The target is the pyrimidine/purine nucleoside phosphorylase of Geotalea uraniireducens. The site considered here is built mainly from β-strands, with adjoining loops, and presents a mixture of aromatic, aliphatic and charged side chains to an antibody Fv. All structures are models, and every verdict on binding is a prediction drawn from a computed interface, not a measurement.

Target sequence: MSEFKNVTIIREANVYFNGGVTSRTIIFDSGCKKTLGVMMPGDYEFNTGSAELMEILSGDLDVLLPGADSWQTIKGGESFDVPANAAFKLKVKSLTDYCCSFLD

Starting Fv: VH: QVQLQQSGPRLVRPSQTLSLTCAISGDSVSNQFFEWSWIRQSPSRGLEWLGRTYNNGLRKNDYAVSVKSRITVNPDTSRNQFTLQLNSVTPEDTALYYCARAPRGPFQSGFNPPDYWGQGTLVTVSS VL: QSALTQPASVSGSPGQSITISCTGTSSDDGRLLLVNWYQQHPDKAPKVLLYEVSKRPSGVSSRFSGSKSGNTASLTISGLQAEDQADYHCSSLGSNYQLVFGGGTKLTVL

Modelled complex:
């Protein structure tokens, strides 16, 4: 969907990798949160606490998921899941716009 | 594996500065994916979050409104620790003090509950 | 007092379900944003049971569940066991990026 309605937005940005990955935190009335963010081209490594759904709104990247033998290409309009308590890698090839949801 | 080891005095006189140290092993105080907090507990007020320090492009500190005028939380990357300084203490500052780590990044965002706690330091403020 | 209100004590018998409430206020500190629940046994640090109202970290029993309706969040413990006897705390995100705790609830298992 293209919009979130009636949400609380935390004004302070989340800034990682010296500005290579940034986001804002969105809190819903249900009590859950998501992040809306941008990634600049670059190579990144992340750790998860909870499982995540990464929706790529626009962009072009490769992801190496935990236990995977090869990189998977993800483009705008596509998504990928990352398991909880895992490390994964991204090769961001173009400026990428994303939404991250936190799964149980 | 991450461990948080606290040290500091157990008795502080009124009007003095309370100083506590939290030494970190298994992680770095400069790790951009974690926040480093001080939380205290007393019978009269329960749990009270005091403040945090974290790296958000620049070093950031957030402090509880109730202590903002008296508190400083300082990271020390060379010793891999962070400290609490609470100025001008009164007997109302008597409490069990904890340091803690909480995840913040990058897709998790901040404001998550702590995943590791120090062992606790009971500080008495008394003449 | 805290911007979050919990009952001072609750009790239940083994096998029963109990609910502990965490009620906010109209203030910016009492809006119940990102509600967490913690269990604390004597002489130990708190341990997170739930975050974001109802999410359970890995390793936490499914007997612990959470909900929120209006200005009240609730922790429910089903199938009550003797080891559930502990203090329970709620927290939420307050103004100025603060973490705000409730006053705590002592659960007695009879």
């Amino acid at each position: 969907m293209s919009e979130f309605k009636n949400v609380t937005i935390i004004r302070e940005a989340n800034v990682y990798f010296n500005g290579g990955v940034t986001s804002r935190t969105i809190i819903f009335d249900s009590g859950c949160k998501k992040t809306l963010g941008v990634m600049m081209p670059g190579d990144y490594e992340f750790n998860t606490g909870s499982a995540e759904l990464m929706e790529i709104l626009s962009g072009d990247l490769d992801v190496l998921l935990p236990g995977a033998d090869s990189w998977q290409t993800i483009k705008g309009g596509e998504s990928f899941d990352v398991p909880a308590n895992a490390a994964f890698k991204l090769k961001v090839k173009s400026l990428t716009d994303y939404c991250c949801s936190f799964l149980d | 594996q991450v461990q948080l080891q606290q040290s500091g005095p157990r008795l502080v006189r009124p009007s003095q500065t309370l100083s506590l140290t939290c030494a970190i092993s298994g992680d770095s105080v400069s790790n951009q994916f974690f926040e480093w907090s001080w939380i205290r507990q007393s019978p009269s007020r329960g749990l009270e979050w005091l403040g945090r320090t974290y790296n958000n492009g620049l070093r950031k500190n957030d402090y509880a409104v109730s202590v903002k005028s008296r508190i400083t939380v300082n990271p020390d990357t060379s010793r891999n620790q962070f400290t609490l300084q609470l100025n001008s203490v009164t007997p109302e500052d008597t409490a069990l003090y904890y340091c803690a780590r909480a995840p913040r990044g990058p897709f998790q965002s901040g404001f998550n509950p702590p995943d590791y706690w120090g062992q606790g330091t009971l500080v008495t403020v008394s003449s | 007092q805290s911007a979050l209100t919990q009952p001072a004590s609750v009790s239940g018998s083994p096998g029963q379900s109990i609910t502990i409430s965490c009620t906010g206020t109209s203030s910016d500190d009492g809006r119940l944003l990102l509600v967490n629940w913690y269990q604390q046994h004597p002489d130990k640090a708190p341990k997170v049971l739930l975050y974001e109202v109802s999410k359970r970290p890995s390793g936490v029993s499914s007997r612990f569940s959470g909900s929120k309706s209006g200005n009240t969040a609730s922790l429910t413990i089903s199938g009550l066991q003797a080891e559930d006897q502990a203090d329970y705390h709620c927290s939420s995100l307050g103004s100025n990026y603060q973490l705000v705790f409730g006053g705590g609830t002592k659960l007695t298992v009879l």

Residues are numbered sequentially along each chain, not by an antibody scheme. Each variant is made from the current lead, initially the starting Fv, and compared with it.

## Variant 1: light-chain L34E

Light-chain L34E, in CDR-L1, comes out behind in the prediction. Glutamate lies against target I27 and K33 as leucine does, but forms no salt bridge with the lysine. A carboxylate beside the nonpolar I27 probably sheds water without compensation. Heavy-chain Q108 and S109 also lose their hydrogen bonds to target K33.

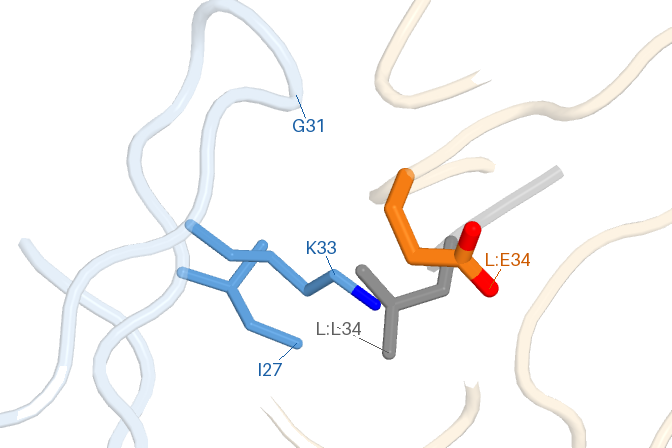
Light-chain L34E, with the old side chain in gray, the new one in orange and target I27, G31 and K33 in blue. In every panel, a dashed line is a polar contact in that particular model; the discussion ignores those that don't recur across predictions.

## Variant 2: light-chain K55R

With light-chain K55R, in CDR-L2, predicted affinity increases, and this variant becomes the current lead. Lysine donates a hydrogen bond to the backbone of target F102 and touches D104. Arginine instead rests against F102 and forms a salt bridge with D104, as suits its flat, charged guanidinium group. The gain may also arise farther away, since heavy-chain F107 and S109 acquire hydrogen bonds to target T35 and T25, respectively.

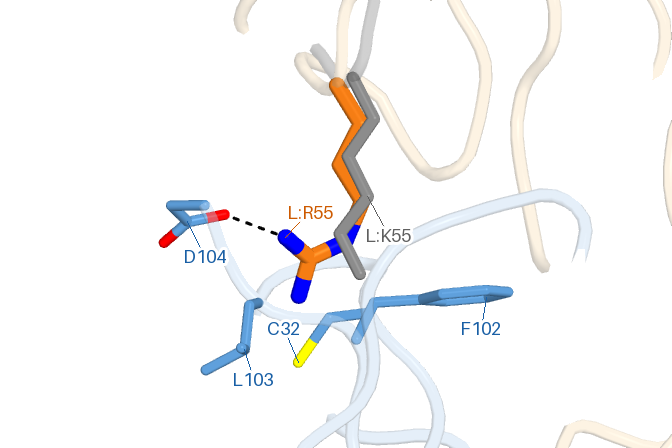
Light-chain K55R beside target C32, F102, L103 and D104.

## Variant 3: heavy-chain P106Y

The calculation disfavors heavy-chain P106Y, in CDR-H3. Proline sits against target F46, N47 and T48, whereas tyrosine meets F17, F46 and N47 and hydrogen-bonds to N47. These reasonable contacts do not explain the decline. Proline may help shape the loop, an inference consistent with the loss of the backbone hydrogen bond from heavy-chain R104 to target Y16.

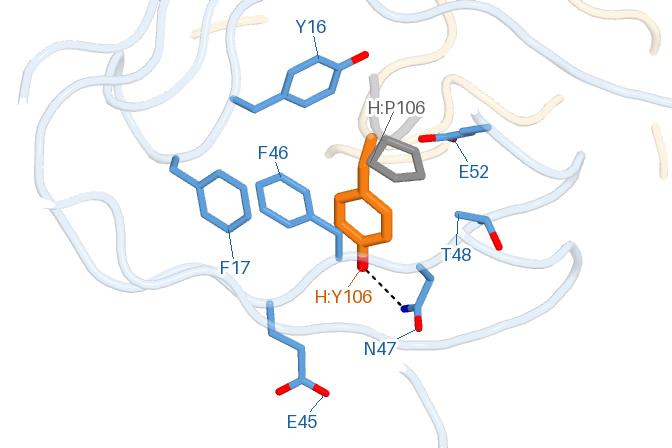
Heavy-chain P106Y among target residues including F17, F46, N47 and T48.

## Variant 4: heavy-chain Q32E, G105S and Q108S

Heavy-chain Q32E in CDR-H1, with G105S and Q108S in CDR-H3, outperforms the current lead in silico, and all three mutations are carried forward. Position 32 keeps its contacts with target Y16 and F17, and position 108 keeps those with target K33 and F102. Where glycine only grazes the surface, heavy-chain S105 makes a backbone hydrogen bond to target Y16, and its neighbor P106 gains contacts with target V21 and S23. The loop may be better seated, but no single mutation can take the credit.

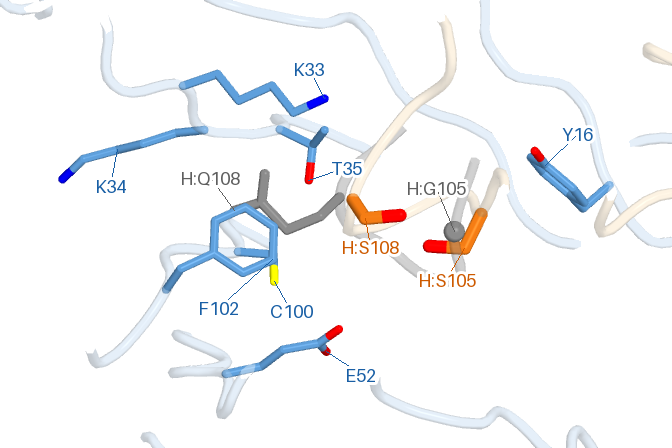
Heavy-chain Q108S and G105S near target Y16, K33, T35 and F102.

## Variant 5: heavy-chain G57M, light-chain R55H

Heavy-chain G57M, in CDR-H2, and light-chain R55H leave predicted affinity about the same. Methionine touches target N18 but gives up glycine's backbone pairing with V15. Histidine keeps the hydrogen bond that arginine now makes to target S50, while losing F102 and D104. New contacts, including a salt bridge from light-chain K68 to target D29, may offset the losses. Neither mutation is kept.

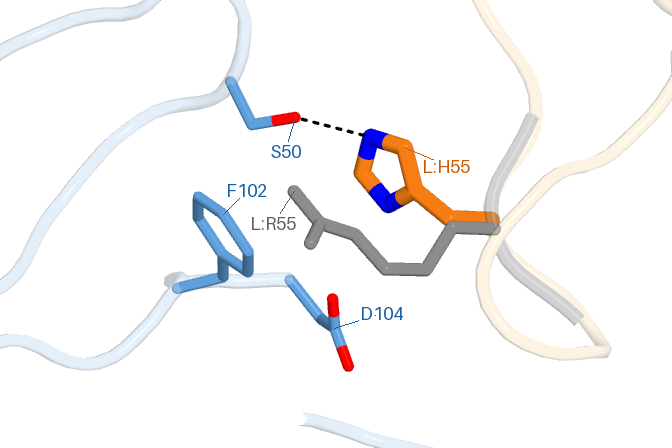
Light-chain R55H with target S50, F102 and D104.

## Variant 6: heavy-chain F107L, light-chain S58Y and Y97H

Predicted affinity is lower when heavy-chain F107L is combined with light-chain S58Y and Y97H. In CDR-H3, leucine reaches the same hydrophobic pocket as phenylalanine, lined by target F46, M54, F88, Y98 and C100. In CDR-L2, tyrosine trades serine's hydrogen bond to target N85 for contact with A84. In CDR-L3, histidine retains target I10 but loses the packing and hydrogen bond at E12. Any of the three could be responsible.

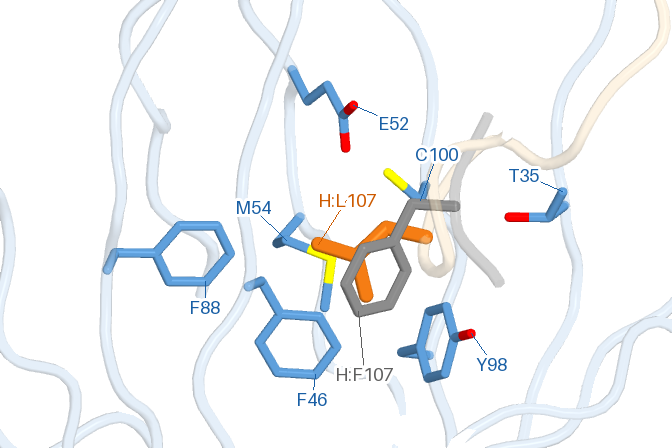
Heavy-chain F107L among target F46, M54, F88, Y98 and C100.

## Variant 7: heavy-chain S30T

Heavy-chain S30T, in CDR-H1, makes no appreciable difference to the prediction and is not retained. Neither side chain engages the target consistently, so the added methyl group probably has little to act on. Elsewhere, the salt bridge from heavy-chain K60 to target E12 disappears without evident cost.

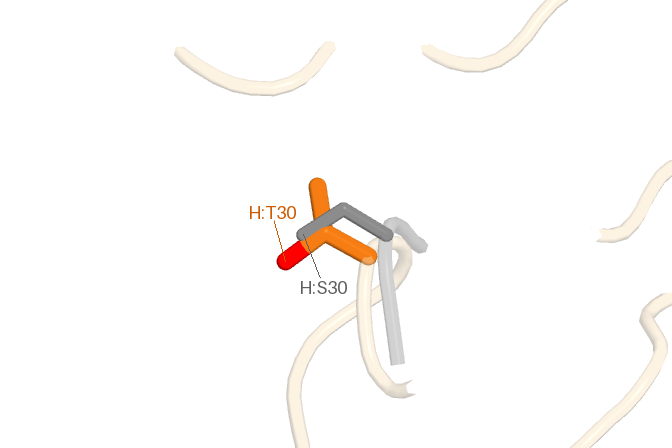
Heavy-chain S30T, with no target residue near enough to draw.

## Variant 8: heavy-chain P106L and S109F

The CDR-H3 pair of heavy-chain P106L and S109F comes out far behind in the prediction. Leucine preserves proline's contacts with target Y16, V21 and F46 and adds F17, but the backbone hydrogen bonds to S23 and T35 vanish. Phenylalanine leaves serine's partners, target T25 and K33, for S50, E52 and F102. Added bulk plausibly disturbs the fit of the loop, although the two effects cannot be separated.

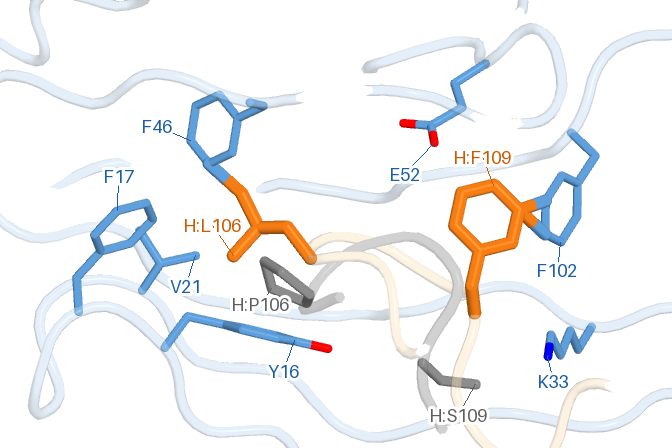
Heavy-chain P106L and S109F with target Y16, F17, V21, K33, F46, E52 and F102.

## Variant 9: heavy-chain E35S

The calculation is indifferent to heavy-chain E35S, in CDR-H1, and the current lead stands. Neither residue has a lasting contact with the target, which may be why removing the charge matters little. Other positions gain some packing and lose some hydrogen bonds.

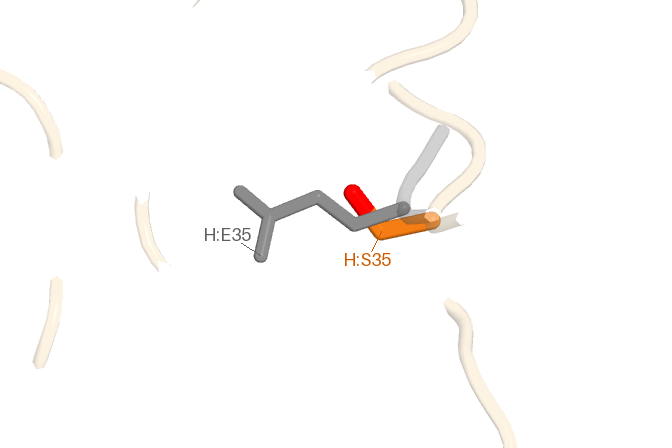
Heavy-chain E35S, with no target residue within drawing range.

## Variant 10: heavy-chain R104M, light-chain V53Q

Heavy-chain R104M, in CDR-H3, together with light-chain V53Q, in CDR-L2, underperforms in silico. Methionine cannot reproduce arginine's hydrogen bond to target Y16 and scarcely reaches that residue. Glutamine keeps valine's contact with target G31 and adds a hydrogen bond to the backbone of S30. That addition may be outweighed by the polar losses, which include the bonds from heavy-chain Y54 and N56 to target E12.

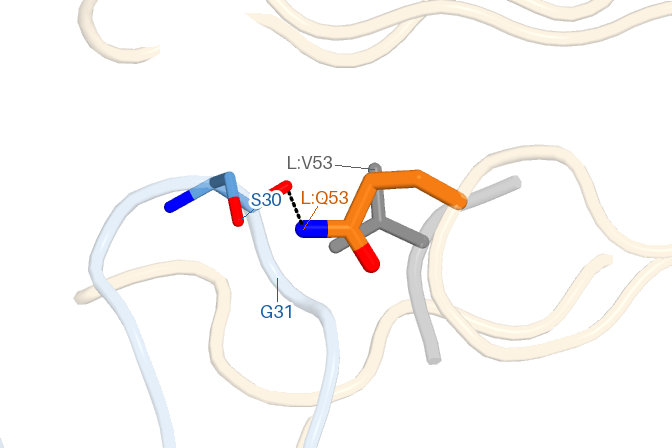
Light-chain V53Q beside target S30 and G31.

## Variant 11: heavy-chain F107Y

Predicted affinity decreases sharply with heavy-chain F107Y. Phenylalanine occupies the target's hydrophobic pocket, but the tyrosine variant cannot be placed reliably, so its contacts are unknown. One likely explanation is that the pocket offers neither room nor a suitable partner for a hydroxyl at the tip of the ring.

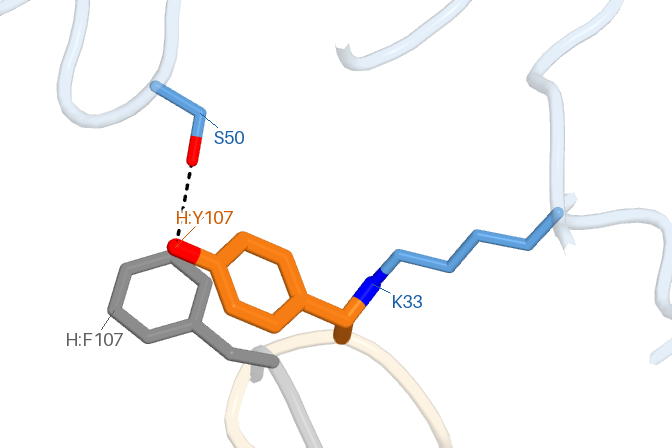
Heavy-chain F107Y, with the old binder laid onto the new pose and target K33 and S50 drawn.

## Variant 12: heavy-chain K60R, light-chain Y97N

Heavy-chain K60R, in CDR-H2, with light-chain Y97N comes out level in the prediction and is not adopted. Arginine keeps lysine's salt bridge to target E12 and adds packing there. Asparagine gives up tyrosine's contacts with target I10 and the E12 backbone, hydrogen-bonding to the E12 side chain instead. One way of engaging the glutamate appears to substitute for another.

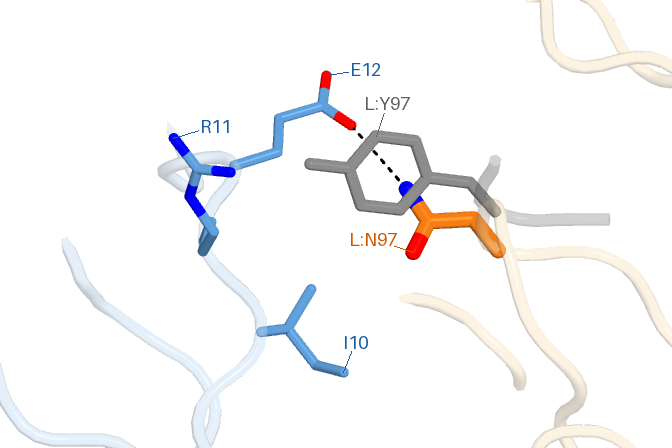
Light-chain Y97N beside target I10, R11 and E12.

## Variant 13: light-chain R55N

With light-chain R55N, predicted affinity is essentially unchanged, and arginine stays. Asparagine sustains none of arginine's interactions with target S50, F102 and D104, so the contacts do not account for the result. As variant 5 also suggests, the salt bridge seems dispensable in this background.

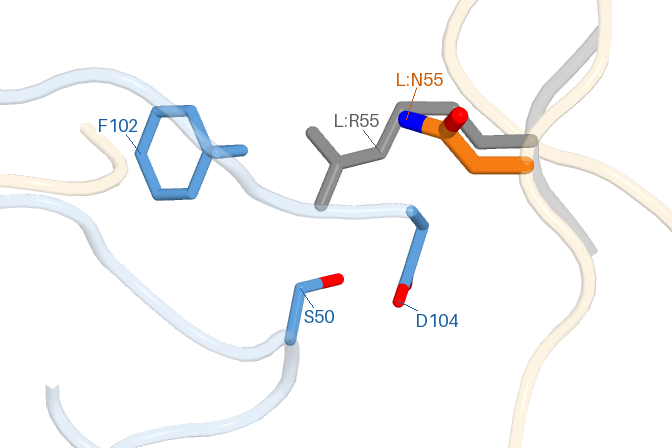
Light-chain R55N with target S50, F102 and D104.

## Variant 14: heavy-chain S105G, S108Q and S109G

Heavy-chain S105G, S108Q and S109G together match the current lead in silico without replacing it. The first two restore starting residues and keep the backbone hydrogen bonds to target Y16 and K33, which evidently do not require serine. Glycine at 109 loses serine's packing on target T25 and hydrogen bond to K33. The mutations could each be neutral, or their effects could cancel.

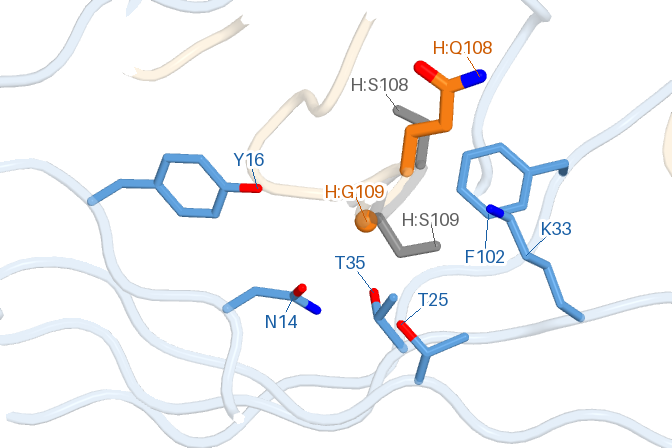
Heavy-chain S109G and S108Q near target Y16, T25, K33 and F102.

## Variant 15: heavy-chain F107S, light-chain Y97K

The calculation neither favors nor disfavors heavy-chain F107S with light-chain Y97K, and the current lead is kept. Serine loses phenylalanine's contacts with target M54, F88 and Y98, but still touches F46 and C100 and hydrogen-bonds to target E52. Lysine keeps tyrosine's contact with target I10 and forms a salt bridge with E12. These polar gains may compensate for the missing ring, but neither mutation is tested alone.

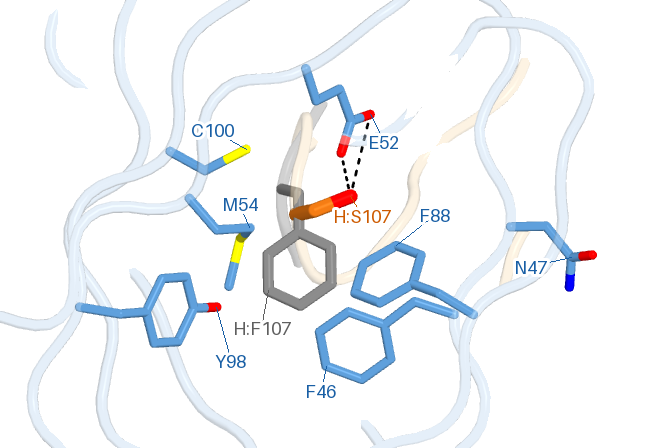
Heavy-chain F107S among target F46, E52, M54, F88, Y98 and C100.

## Variant 16: heavy-chain E32Q and S109G

Predicted affinity is higher with heavy-chain E32Q and S109G, and both pass into the current lead. The restored glutamine still lies against target Y16, and a backbone hydrogen bond to Y16 replaces the bond to F17. Glycine surrenders serine's hold on target T25 and K33 and only brushes the surface. Light-chain E52 meanwhile exchanges a salt bridge with target K33 for a bond to its backbone and contact with C32. Glycine may ease the fit of CDR-H3, though variant 14 contains it without a net gain, and removing the charge at position 32 may matter too.

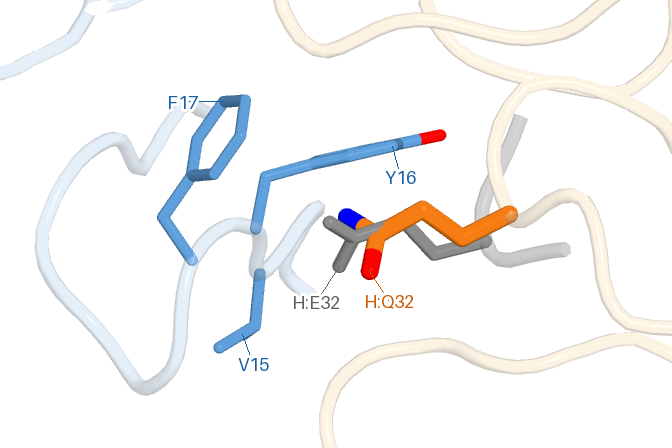
Heavy-chain E32Q beside target V15, Y16 and F17.

## Variant 17: heavy-chain K60R, light-chain E52L

Pairing heavy-chain K60R with light-chain E52L, in CDR-L2, yields a predicted tie, so neither is carried forward. Arginine forms a salt bridge with target E12, which lysine now hardly reaches. Leucine stays against target K33 and F102 but loses C32 and the hydrogen bond to the K33 backbone. Gain and loss may balance.

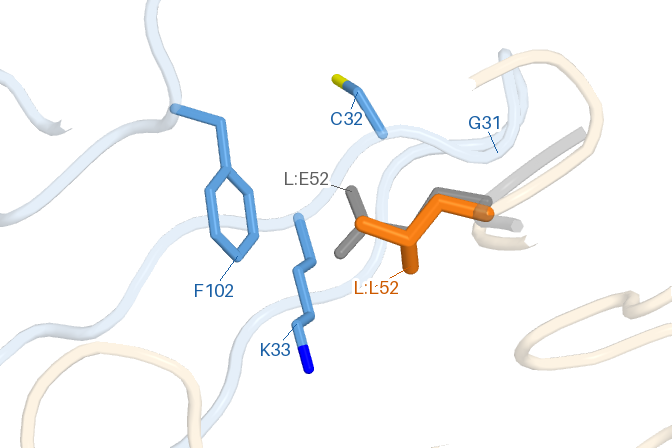
Light-chain E52L with target G31, C32, K33 and F102.

## Variant 18: heavy-chain Q32L and G110Q

Predicted affinity holds steady with heavy-chain Q32L and G110Q, and the current lead remains. Leucine covers target Y16 and F17 but lacks the backbone hydrogen bond to Y16. In CDR-H3, glutamine bonds to target T25 in place of glycine's backbone bond to K33. Together these look like exchanges of similar value.

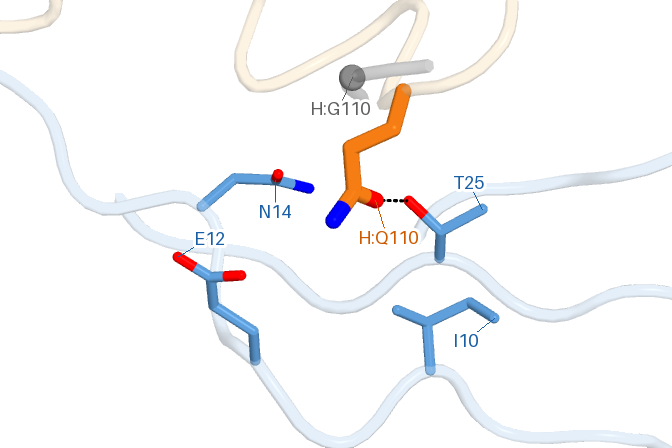
Heavy-chain G110Q near target I10, E12, N14 and T25.

## The resulting design

Variant 16 is the best overall. It comes out far ahead of the starting Fv in the prediction, with a confidently modeled interface, and differs from it by heavy-chain G105S, Q108S and S109G and light-chain K55R.

Final Fv: VH: QVQLQQSGPRLVRPSQTLSLTCAISGDSVSNQFFEWSWIRQSPSRGLEWLGRTYNNGLRKNDYAVSVKSRITVNPDTSRNQFTLQLNSVTPEDTALYYCARAPRSPFSGGFNPPDYWGQGTLVTVSS VL: QSALTQPASVSGSPGQSITISCTGTSSDDGRLLLVNWYQQHPDKAPKVLLYEVSRRPSGVSSRFSGSKSGNTASLTISGLQAEDQADYHCSSLGSNYQLVFGGGTKLTVL

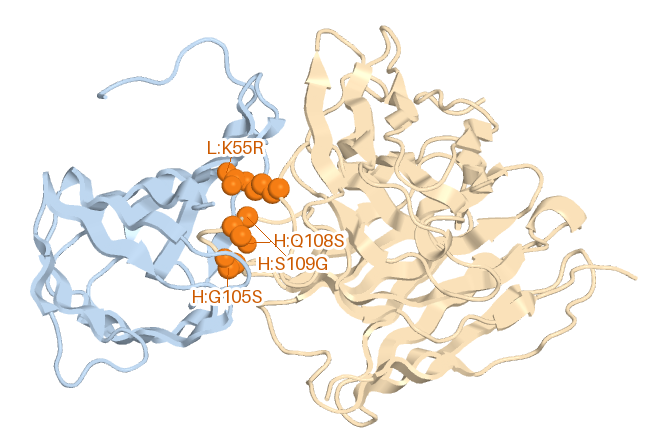
The whole final complex, with the target in pale blue, the binder in pale orange and side chains that differ from the start as orange spheres.

The predictions favor a compact CDR-H3 whose backbone hydrogen-bonds to target Y16, S23, K33 and T35. In the preferred loop, heavy-chain P106 lies against target Y16, V21 and F46, heavy-chain F107 fills the hydrophobic pocket, and serines and glycines flank the pair. Those small residues are supported as combinations, not individually.

Around this center, heavy-chain Q32 and the aromatic F33 cover target Y16, while heavy-chain Y54 and N56 and light-chain Y97 supply hydrogen-bond donors to target E12. Nonpolar light-chain L34 suits target I27. Arginine is favored over lysine at light-chain 55, although later variants give up its salt bridge at no clear predicted cost. Heavy-chain positions 30 and 35, which lack lasting target contacts, offer no gain with the substitutions tried.

The calculations argue most strongly against tyrosine at heavy-chain 107 and against enlarging heavy-chain 106 and 109 together. They also disfavor tyrosine in place of heavy-chain P106 and glutamate at light-chain 34. At this site, the predictions favor preserving the fit of CDR-H3 over adding larger side chains to it.